# Fitting a nanobody to a helix-turn-helix protein

Our target is an HTH cro/C1-type domain-containing protein from Alphaproteobacteria, where HTH stands for helix-turn-helix. The site is a patch of helices and loops toward the end of the chain, mixing charged side chains with small and medium-sized hydrophobic ones. Our binder is a nanobody, a single antibody domain with three binding loops, CDR1 to CDR3. Every structure and every verdict on binding here is a computed prediction, and none has been measured.

The target sequence, which may be one domain of the protein: MKPQFVTTPSGEEMVLLSRADYDTLIDIAAEAEEDAADVAMFDARMADPEGREPLPQPVSEAILKQRVSLLKAIRLWRELGQQEVAAAAEISQGFLSDLENRKRKLTPDIARKLARVLDVPDRWLV

The starting nanobody: QVQLVETGGGLVQPGGSLRLSCTASGFDFSKSMMTWYRQAPGKQRELVAVITMNGSAINYTDSVRGRFTISRDNTKNMVYLQMNSLKPEDTAVYYCNVGKTGSWGQGTQVTVSS

Predicted complex (target, then binder):
């Protein structure tokens, strides 16, 4: 994909793309919408200077290829069951399942608890 | 090969105390969450207590909260369950386990009877 940049007389920068490249970008954006919360957390982690160290490859692969939430990817990477993680975090297994399936918002307080339980830096989930 | 060996069970009167021990090998104990389960005759195995790899989080099922204490010693690869104020309903085989593994030890029998 090689975009061409043009500047209008008013100084606005514009980009020219082939129709094929445009359609590709739209398809990628549509697919990413399904995991918006996890994509946002993933992007924030990659933008963090202290977080420039990559996520473990199985975590990254689970998010990108299997479209699981970041929370679920980390739990599976740690090889931990929902029951044990939920018990240690003092939440119900159903509540954890809802968080992993994006049916409930991961609040900062719950995220810090889960990060401690999963033994990962808070910034991975907060 | 994961190996889990539970000890410390026995027969005790109501109100008594026991301390269970679990010796673990075959995995990186210091990076594993450890759990105690119990199974009474004719019932499903139930979670009793859980402790994270560094002890940062600990929780218990409601029926034992305040009476049981889970702890671990990462230098000896051991996890413990101190059981106080024992009741007849605590009668079960007790198992330790590591996370999602399908490996179980033989357990240790705890019987609380007058």
């Amino acid at each position: 994909m090689k975009p061409q940049f043009v500047t209008t007389p008013s100084g606005e920068e514009m980009v020219l793309l082939s129709r094929a490249d445009y359609d590709t970008l739209i398809d990628i954006a549509a697919e990413a919408e399904e995991d918006a919360a996890d994509v946002a957390m993933f992007d924030a982690r990659m933008a963090d200077p202290e977080g420039r160290e990559p996520l473990p490859q199985p975590v990254s692969e689970a998010i990108l290829k299997q479209r699981v939430s970041l929370l679920k990817a980390i739990r599976l990477w740690r090889e931990l069951g929902q029951q044990e993680v939920a018990a240690a975090a003092e939440i119900s297994q159903g509540f954890l399942s809802d968080l992993e399936n994006r049916k409930r918002k991961l609040t900062p307080d719950i995220a810090r608890k889960l990060a401690r339980v999963l033994d990962v830096p808070d910034r991975w989930l907060v | 090969q994961v190996q889990l060996v539970e000890t410390g069970g026995g027969l005790v009167q109501p109100g008594g105390s026991l301390r269970l021990s679990c010796t673990a090998s075959g995995f990186d104990f210091s990076k594993s969450m450890m759990t105690w389960y119990r199974q009474a005759p004719g019932k499903q195995r139930e979670l009793v207590a859980v402790i994270t790899m560094n002890g940062s989080a600990i929780n218990y099922t409601d029926s034992v909260r305040g009476r049981f204490t889970i702890s671990r010693d990462n230098t000896k690869n051991m996890v413990y369950l101190q059981m106080n104020s024992l009741k007849p309903e605590d009668t079960a085989v007790y198992y330790c386990n590591v996370g999602k593994t399908g490996s179980w030890g033989q357990g240790t029998q705890v019987t609380v009877s007058s």

We number residues sequentially along each chain, without an antibody numbering scheme. The site runs from the target's Arg78 to Glu90 and takes in a second stretch, Arg116 to Asp119. At the outset, the nanobody's CDR1 and CDR3 lie against the first stretch, CDR2 spans both, and the framework residues Tyr37 and Leu47 also make contact. In each round, a script makes one or more replacements in the current lead, the best design so far, and we compare the variant with that lead.

## 1. p.Val98Thr

We begin in CDR3, where p.Val98Thr appears to improve predicted binding to the target. Threonine has nearly the shape of valine, with a hydroxyl in place of one methyl group. Neither residue makes steady contact with the target, so the contacts do not explain the gain. Thr98 is carried forward.

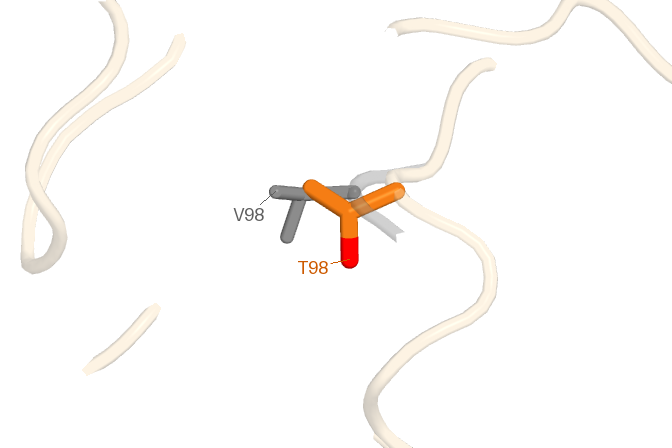
The site of p.Val98Thr, with no target residue near enough to draw; in these close-ups, old side chains are gray, new ones orange and target residues blue. Only one of the repeated predictions is pictured each time, with dashes for its possible hydrogen bonds; the description keeps to bonds found in a majority of the models.

## 2. p.Ser32His and p.Gly99Tyr

Once p.Ser32His in CDR1 and p.Gly99Tyr in CDR3 are made, the modelled interaction with the target is strengthened. Ser32 has no steady partner, whereas His32 rests against the target's Glu79. Gly99 only grazes the target's Gly81 and Glu84, whereas Tyr99 lies along its Glu79, Leu80 and Gly81. A target glycine leaves the backbone exposed, which plausibly suits a flat ring.

The rest of the interface adjusts. The binder's Met33 trades target Ala88 for Val117, its Tyr37 loses a hydrogen bond to target Glu84, and its Leu47 leaves target Gln83. This round alone cannot divide the credit between the replacements, and both enter the current lead.

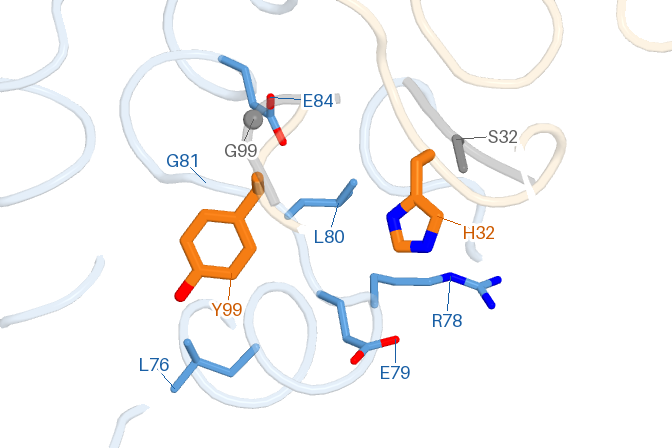
The replacements p.Ser32His and p.Gly99Tyr, with the target's Arg78 to Gly81, Leu76 and Glu84.

## 3. p.Asp28Thr

Following p.Asp28Thr in CDR1, the complex is predicted to be about equally stable. We remove a negative charge, but neither side chain has a steady partner on the target, which probably explains the indifference. The current lead keeps Asp28.

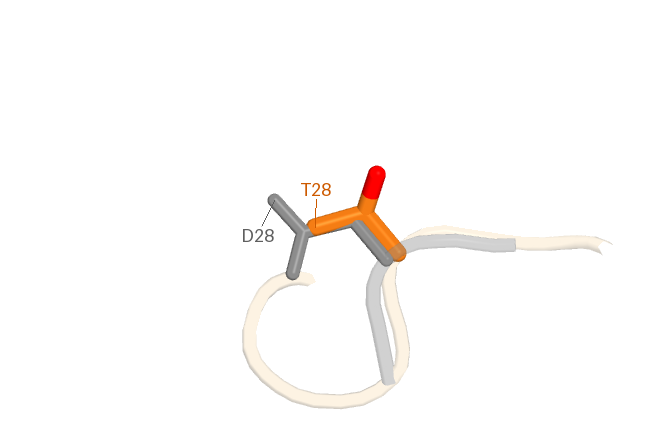
The site of p.Asp28Thr, with no target residue close enough to be shown.

## 4. p.Lys100Met

The next variant carries p.Lys100Met in CDR3, and the computed verdict is strongly destabilizing for binding. In the current lead, Lys100 forms a salt bridge with the target's Glu79. Methionine is also long and flexible, but it has no charge, and the variant cannot be placed reliably on the target. We can infer that the charge pairing helps anchor this loop. Lys100 stays.

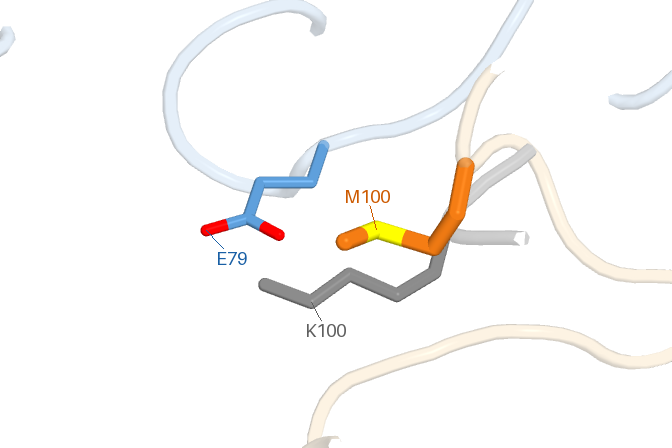
The replacement p.Lys100Met beside the target's Glu79.

## 5. p.Ile58Thr

In this model, p.Ile58Thr in CDR2 appears to leave the binder worse at binding the target. Both residues only brush the target's Glu90. The differences lie elsewhere: the binder's Asn59 gains a contact with target Ala87, while its His32 loses touch with target Glu79. The smaller, more polar side chain may alter how the nanobody sits, though that is only an inference. We keep Ile58.

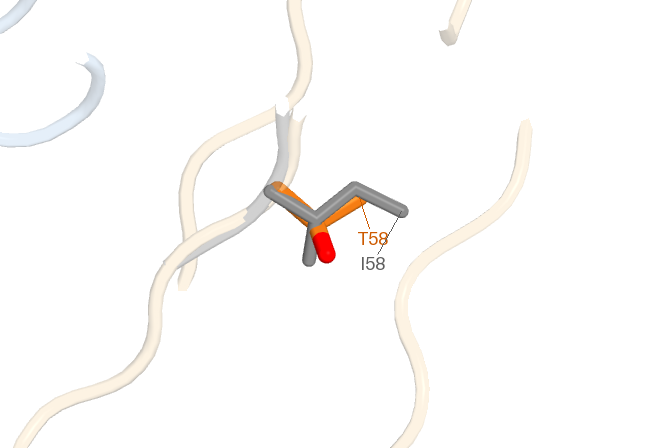
The site of p.Ile58Thr, where no target residue is within drawing range.

## 6. p.Thr101Ser

Back in CDR3, p.Thr101Ser appears to improve modelled binding. Serine keeps the hydroxyl and drops a methyl group. Neither residue touches the target consistently, so the contacts offer no explanation. Ser101 joins the current lead.

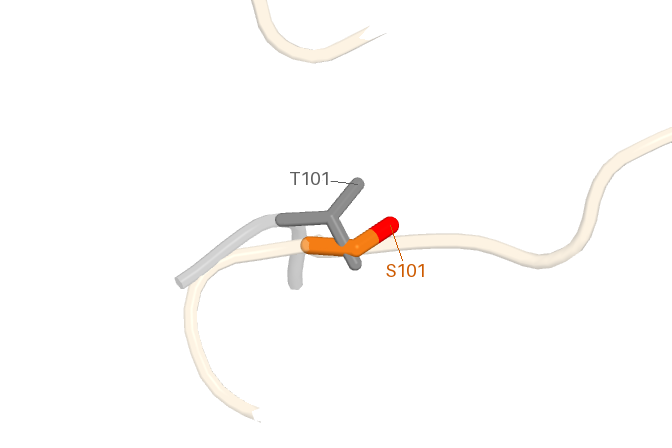
The site of p.Thr101Ser, with no target residue near enough to appear.

## 7. p.Thr52Val

Once p.Thr52Val is made in CDR2, the predicted interaction is undermined. Both side chains sit against the target's Val117, and you might expect valine to suit that hydrophobic neighbor. Since the contact persists, it does not account for the loss. Perhaps the threonine hydroxyl helps hold the shape of the loop. The current lead retains Thr52.

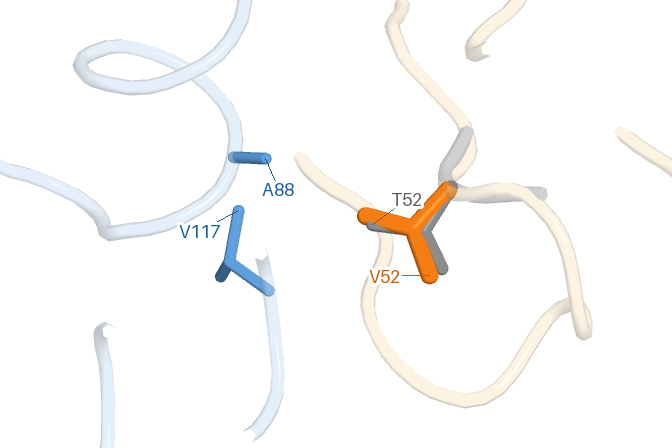
The replacement p.Thr52Val with the target's Ala88 and Val117.

## 8. p.Tyr99Gly

Following p.Tyr99Gly, which restores the original CDR3 residue, the modelled complex is less stable. The ring's coverage of the target's Glu79, Leu80 and Gly81 gives way to a faint touch on Gly81 and Glu84. The binder's His32 also loses target Glu79, and its Met33 loses target Val117.

The binder does regain the hydrogen bond from Tyr37 to target Glu84 and the contact from Leu47 to target Gln83, and its Thr35 now meets Glu84, but these evidently do not compensate. This round isolates the tyrosine's contribution and suggests that it also helps position CDR1. Tyr99 stays.

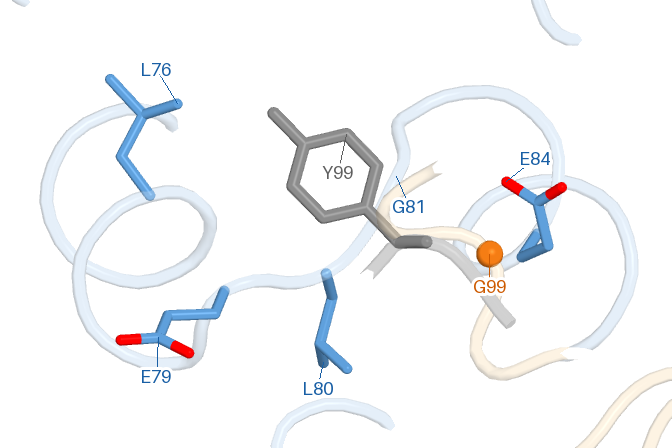
The replacement p.Tyr99Gly with the target's Leu76, Glu79, Leu80, Gly81 and Glu84.

## 9. p.Met33Ile

Our next change is p.Met33Ile in CDR1, and it is predicted to be stabilizing for binding. Met33 touches the target's Leu80, Glu84, Val85 and Val117. The shorter, branched isoleucine gives up Val117 and keeps the others. Meanwhile, the binder's Ser56 gains a hydrogen bond to the backbone of target Arg116, and the backbone of its Tyr99 gains one to target Glu84.

A reasonable reading is that a compact hydrophobic side chain fills this spot while letting the neighboring loops settle into place. Ile33 becomes part of the current lead.

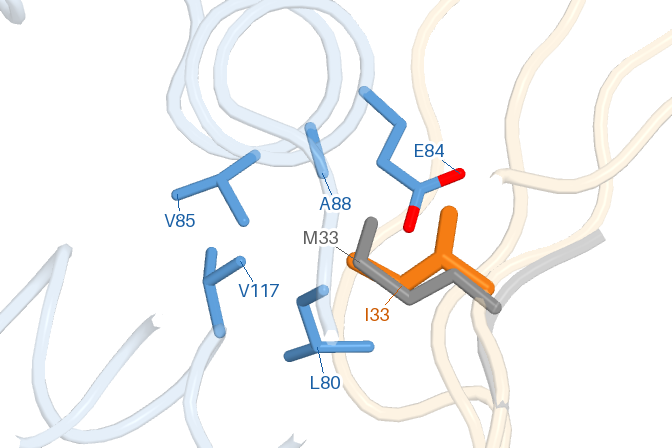
The replacement p.Met33Ile among the target's Leu80, Glu84, Val85, Ala88 and Val117.

## 10. p.Ile33Pro and p.Thr52Ser

In this model, p.Ile33Pro and p.Thr52Ser together appear to leave the binder much worse at binding. In the current lead, Ile33 meets the target's Leu80, Glu84 and Val85, and Thr52 meets its Val117. The variant has no dependable bound arrangement. Proline constrains the backbone and serine offers less surface, so either or both could be responsible. Neither is kept.

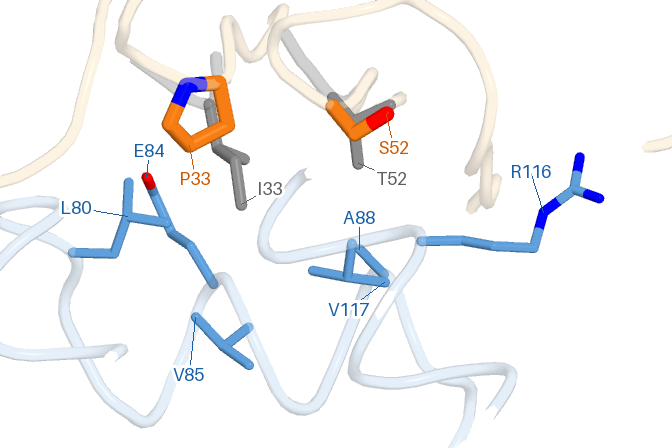
The replacements p.Ile33Pro and p.Thr52Ser with the target's Leu80, Glu84, Val85, Ala88, Arg116 and Val117.

## 11. p.Val50Tyr and p.Ser56Tyr

The CDR2 pair p.Val50Tyr and p.Ser56Tyr appears to impair predicted binding severely. Val50 fits against the target's Ala87 and Ala88, while Ser56 forms hydrogen bonds with target Arg116 that involve the backbone of each residue. With tyrosine at both positions, it becomes uncertain where the nanobody sits. Such close approaches may leave no room for rings, but we cannot say which replacement matters more. The current lead is unchanged.

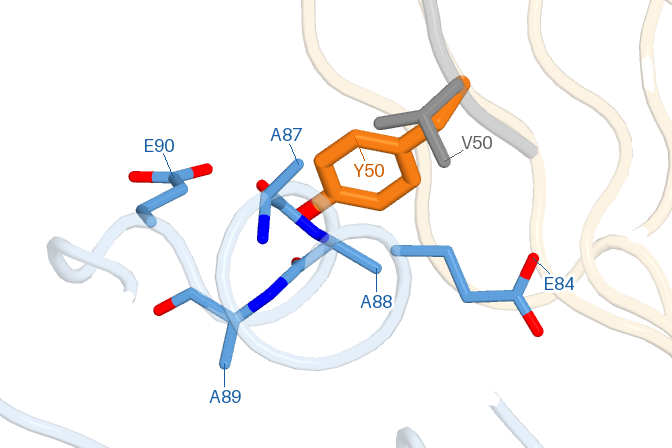
The replacement p.Val50Tyr, laid onto the earlier design's pose, with the target's Glu84 and Ala87 to Glu90.

## 12. p.Ser56Gln and p.Lys100Tyr

Once p.Ser56Gln and p.Lys100Tyr are made, the computed interaction is badly undermined. No trustworthy complex emerges. Glutamine lengthens the binder's side chain next to target Arg116, and tyrosine cannot form the salt bridge to target Glu79. The lost charge could be enough, given round 4, so we learn little about glutamine itself. Ser56 and Lys100 both stay.

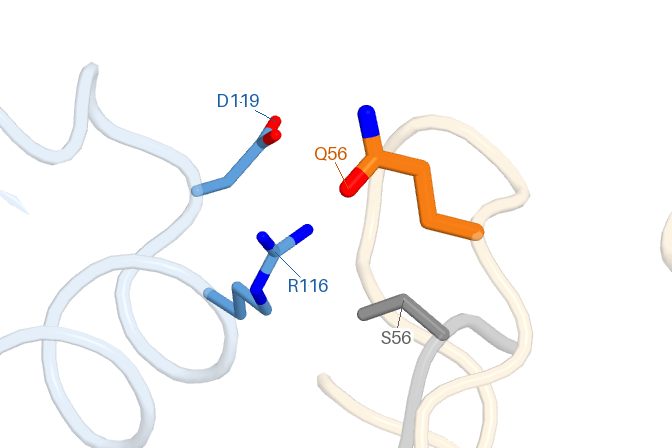
The replacement p.Ser56Gln beside the target's Arg116 and Asp119.

## 13. p.Ile33Trp

Following p.Ile33Trp, the complex is predicted to be far less stable. Isoleucine nestles against the target's Leu80, Glu84 and Val85, whereas the tryptophan variant finds no convincing position. Tryptophan is hydrophobic too, so the likely problem is the size and rigidity of its double ring. We keep Ile33.

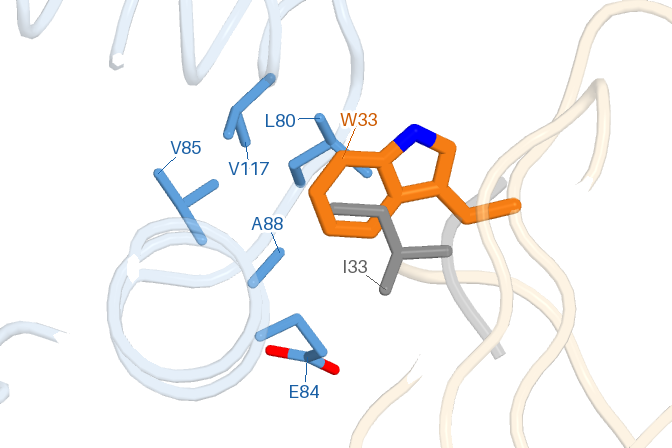
The replacement p.Ile33Trp among the target's Leu80, Glu84, Val85, Ala88 and Val117.

## 14. p.His32Tyr

Here the change is p.His32Tyr in CDR1, and the modelled verdict is destabilizing for binding. Tyrosine keeps histidine's contact with the target's Glu79 and even adds a hydrogen bond to it. The contacts therefore do not explain the loss, although the larger ring might crowd a glutamate that also pairs with the binder's Lys100. An extra hydrogen bond does not guarantee a better design, and His32 remains.

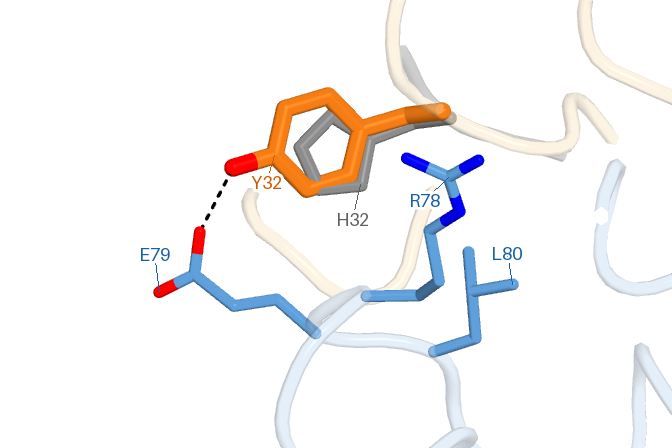
The replacement p.His32Tyr with the target's Arg78, Glu79 and Leu80.

## 15. p.Ile33Arg

In this model, p.Ile33Arg appears to leave the binder far worse at binding the target. Among isoleucine's partners, the target's Glu84 might seem to invite a positive charge, but its Leu80 and Val85 are hydrophobic. The variant cannot be positioned with any assurance. Presumably arginine is too long for the space, too costly to bury, or both. Ile33 is retained.

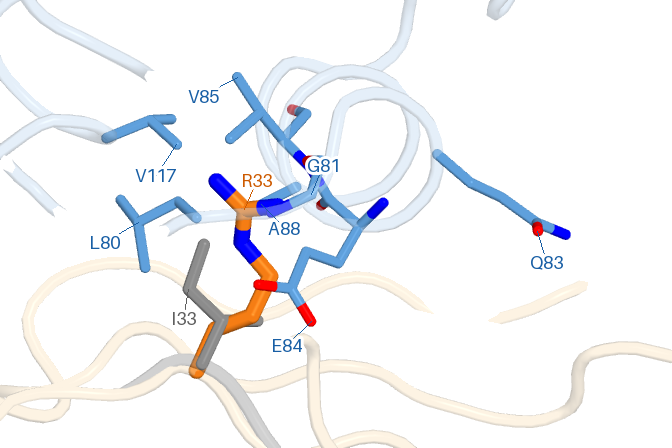
The replacement p.Ile33Arg, laid onto the earlier design's pose, with target residues including Leu80, Glu84, Val85 and Val117.

## 16. p.His32Tyr and p.Tyr99Gly

Combining p.His32Tyr with p.Tyr99Gly appears to impair predicted binding. Tyr32 again touches the target's Glu79 and forms a hydrogen bond with it. Gly99 preserves the backbone hydrogen bond to target Glu84, but the ring's contacts with target Glu79, Leu80 and Gly81 are gone. Each replacement has already fared worse alone, and a tyrosine in CDR1 does not seem to stand in for the one in CDR3. Neither is adopted.

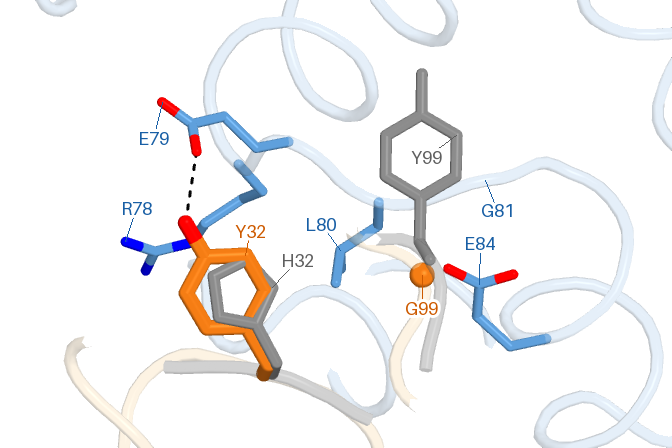
The replacements p.His32Tyr and p.Tyr99Gly with the target's Arg78 to Gly81 and Glu84.

## What this target wants from a binder

The best design overall is the lead from round 9, carrying p.Ser32His, p.Met33Ile, p.Val98Thr, p.Gly99Tyr and p.Thr101Ser. It is predicted to bind far better than the starting nanobody, and its interface is modelled with confidence.

The final nanobody: QVQLVETGGGLVQPGGSLRLSCTASGFDFSKHIMTWYRQAPGKQRELVAVITMNGSAINYTDSVRGRFTISRDNTKNMVYLQMNSLKPEDTAVYYCNTYKSGSWGQGTQVTVSS

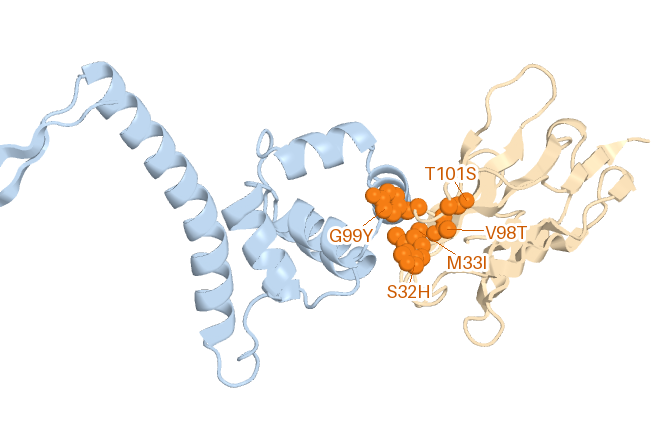
The whole final complex, with the target in pale blue, the binder in pale orange and the side chains that differ from the start as orange spheres.

Around the target's Glu79 to Gly81 loop, the predictions favor a positive charge at binder position 100, a tyrosine ring at 99, and histidine over tyrosine at 32. Against the target's Leu80, Glu84 and Val85, they favor a compact hydrophobic residue at binder position 33, with isoleucine the best of those tried.

In CDR2, they favor threonine over valine at 52, facing target Val117, and isoleucine over threonine at 58. Small residues look the safer choice at binder position 50, against target Ala87 and Ala88, and at 56, beside target Arg116, although these were changed only in pairs. The binder's Tyr37 forms a hydrogen bond with target Gln83, its Met53 touches target Leu80 and Asp119, and its Asn59 bonds to the backbone of target Ala87 and touches Glu90, but none of these positions was varied. Thr98 and Ser101 in the binder are favored for reasons the contacts do not reveal.

Above all, the predictions argue against removing the binder's charge at 100, stripping the ring from 99, or placing a bulky aromatic or a long charged side chain at 33.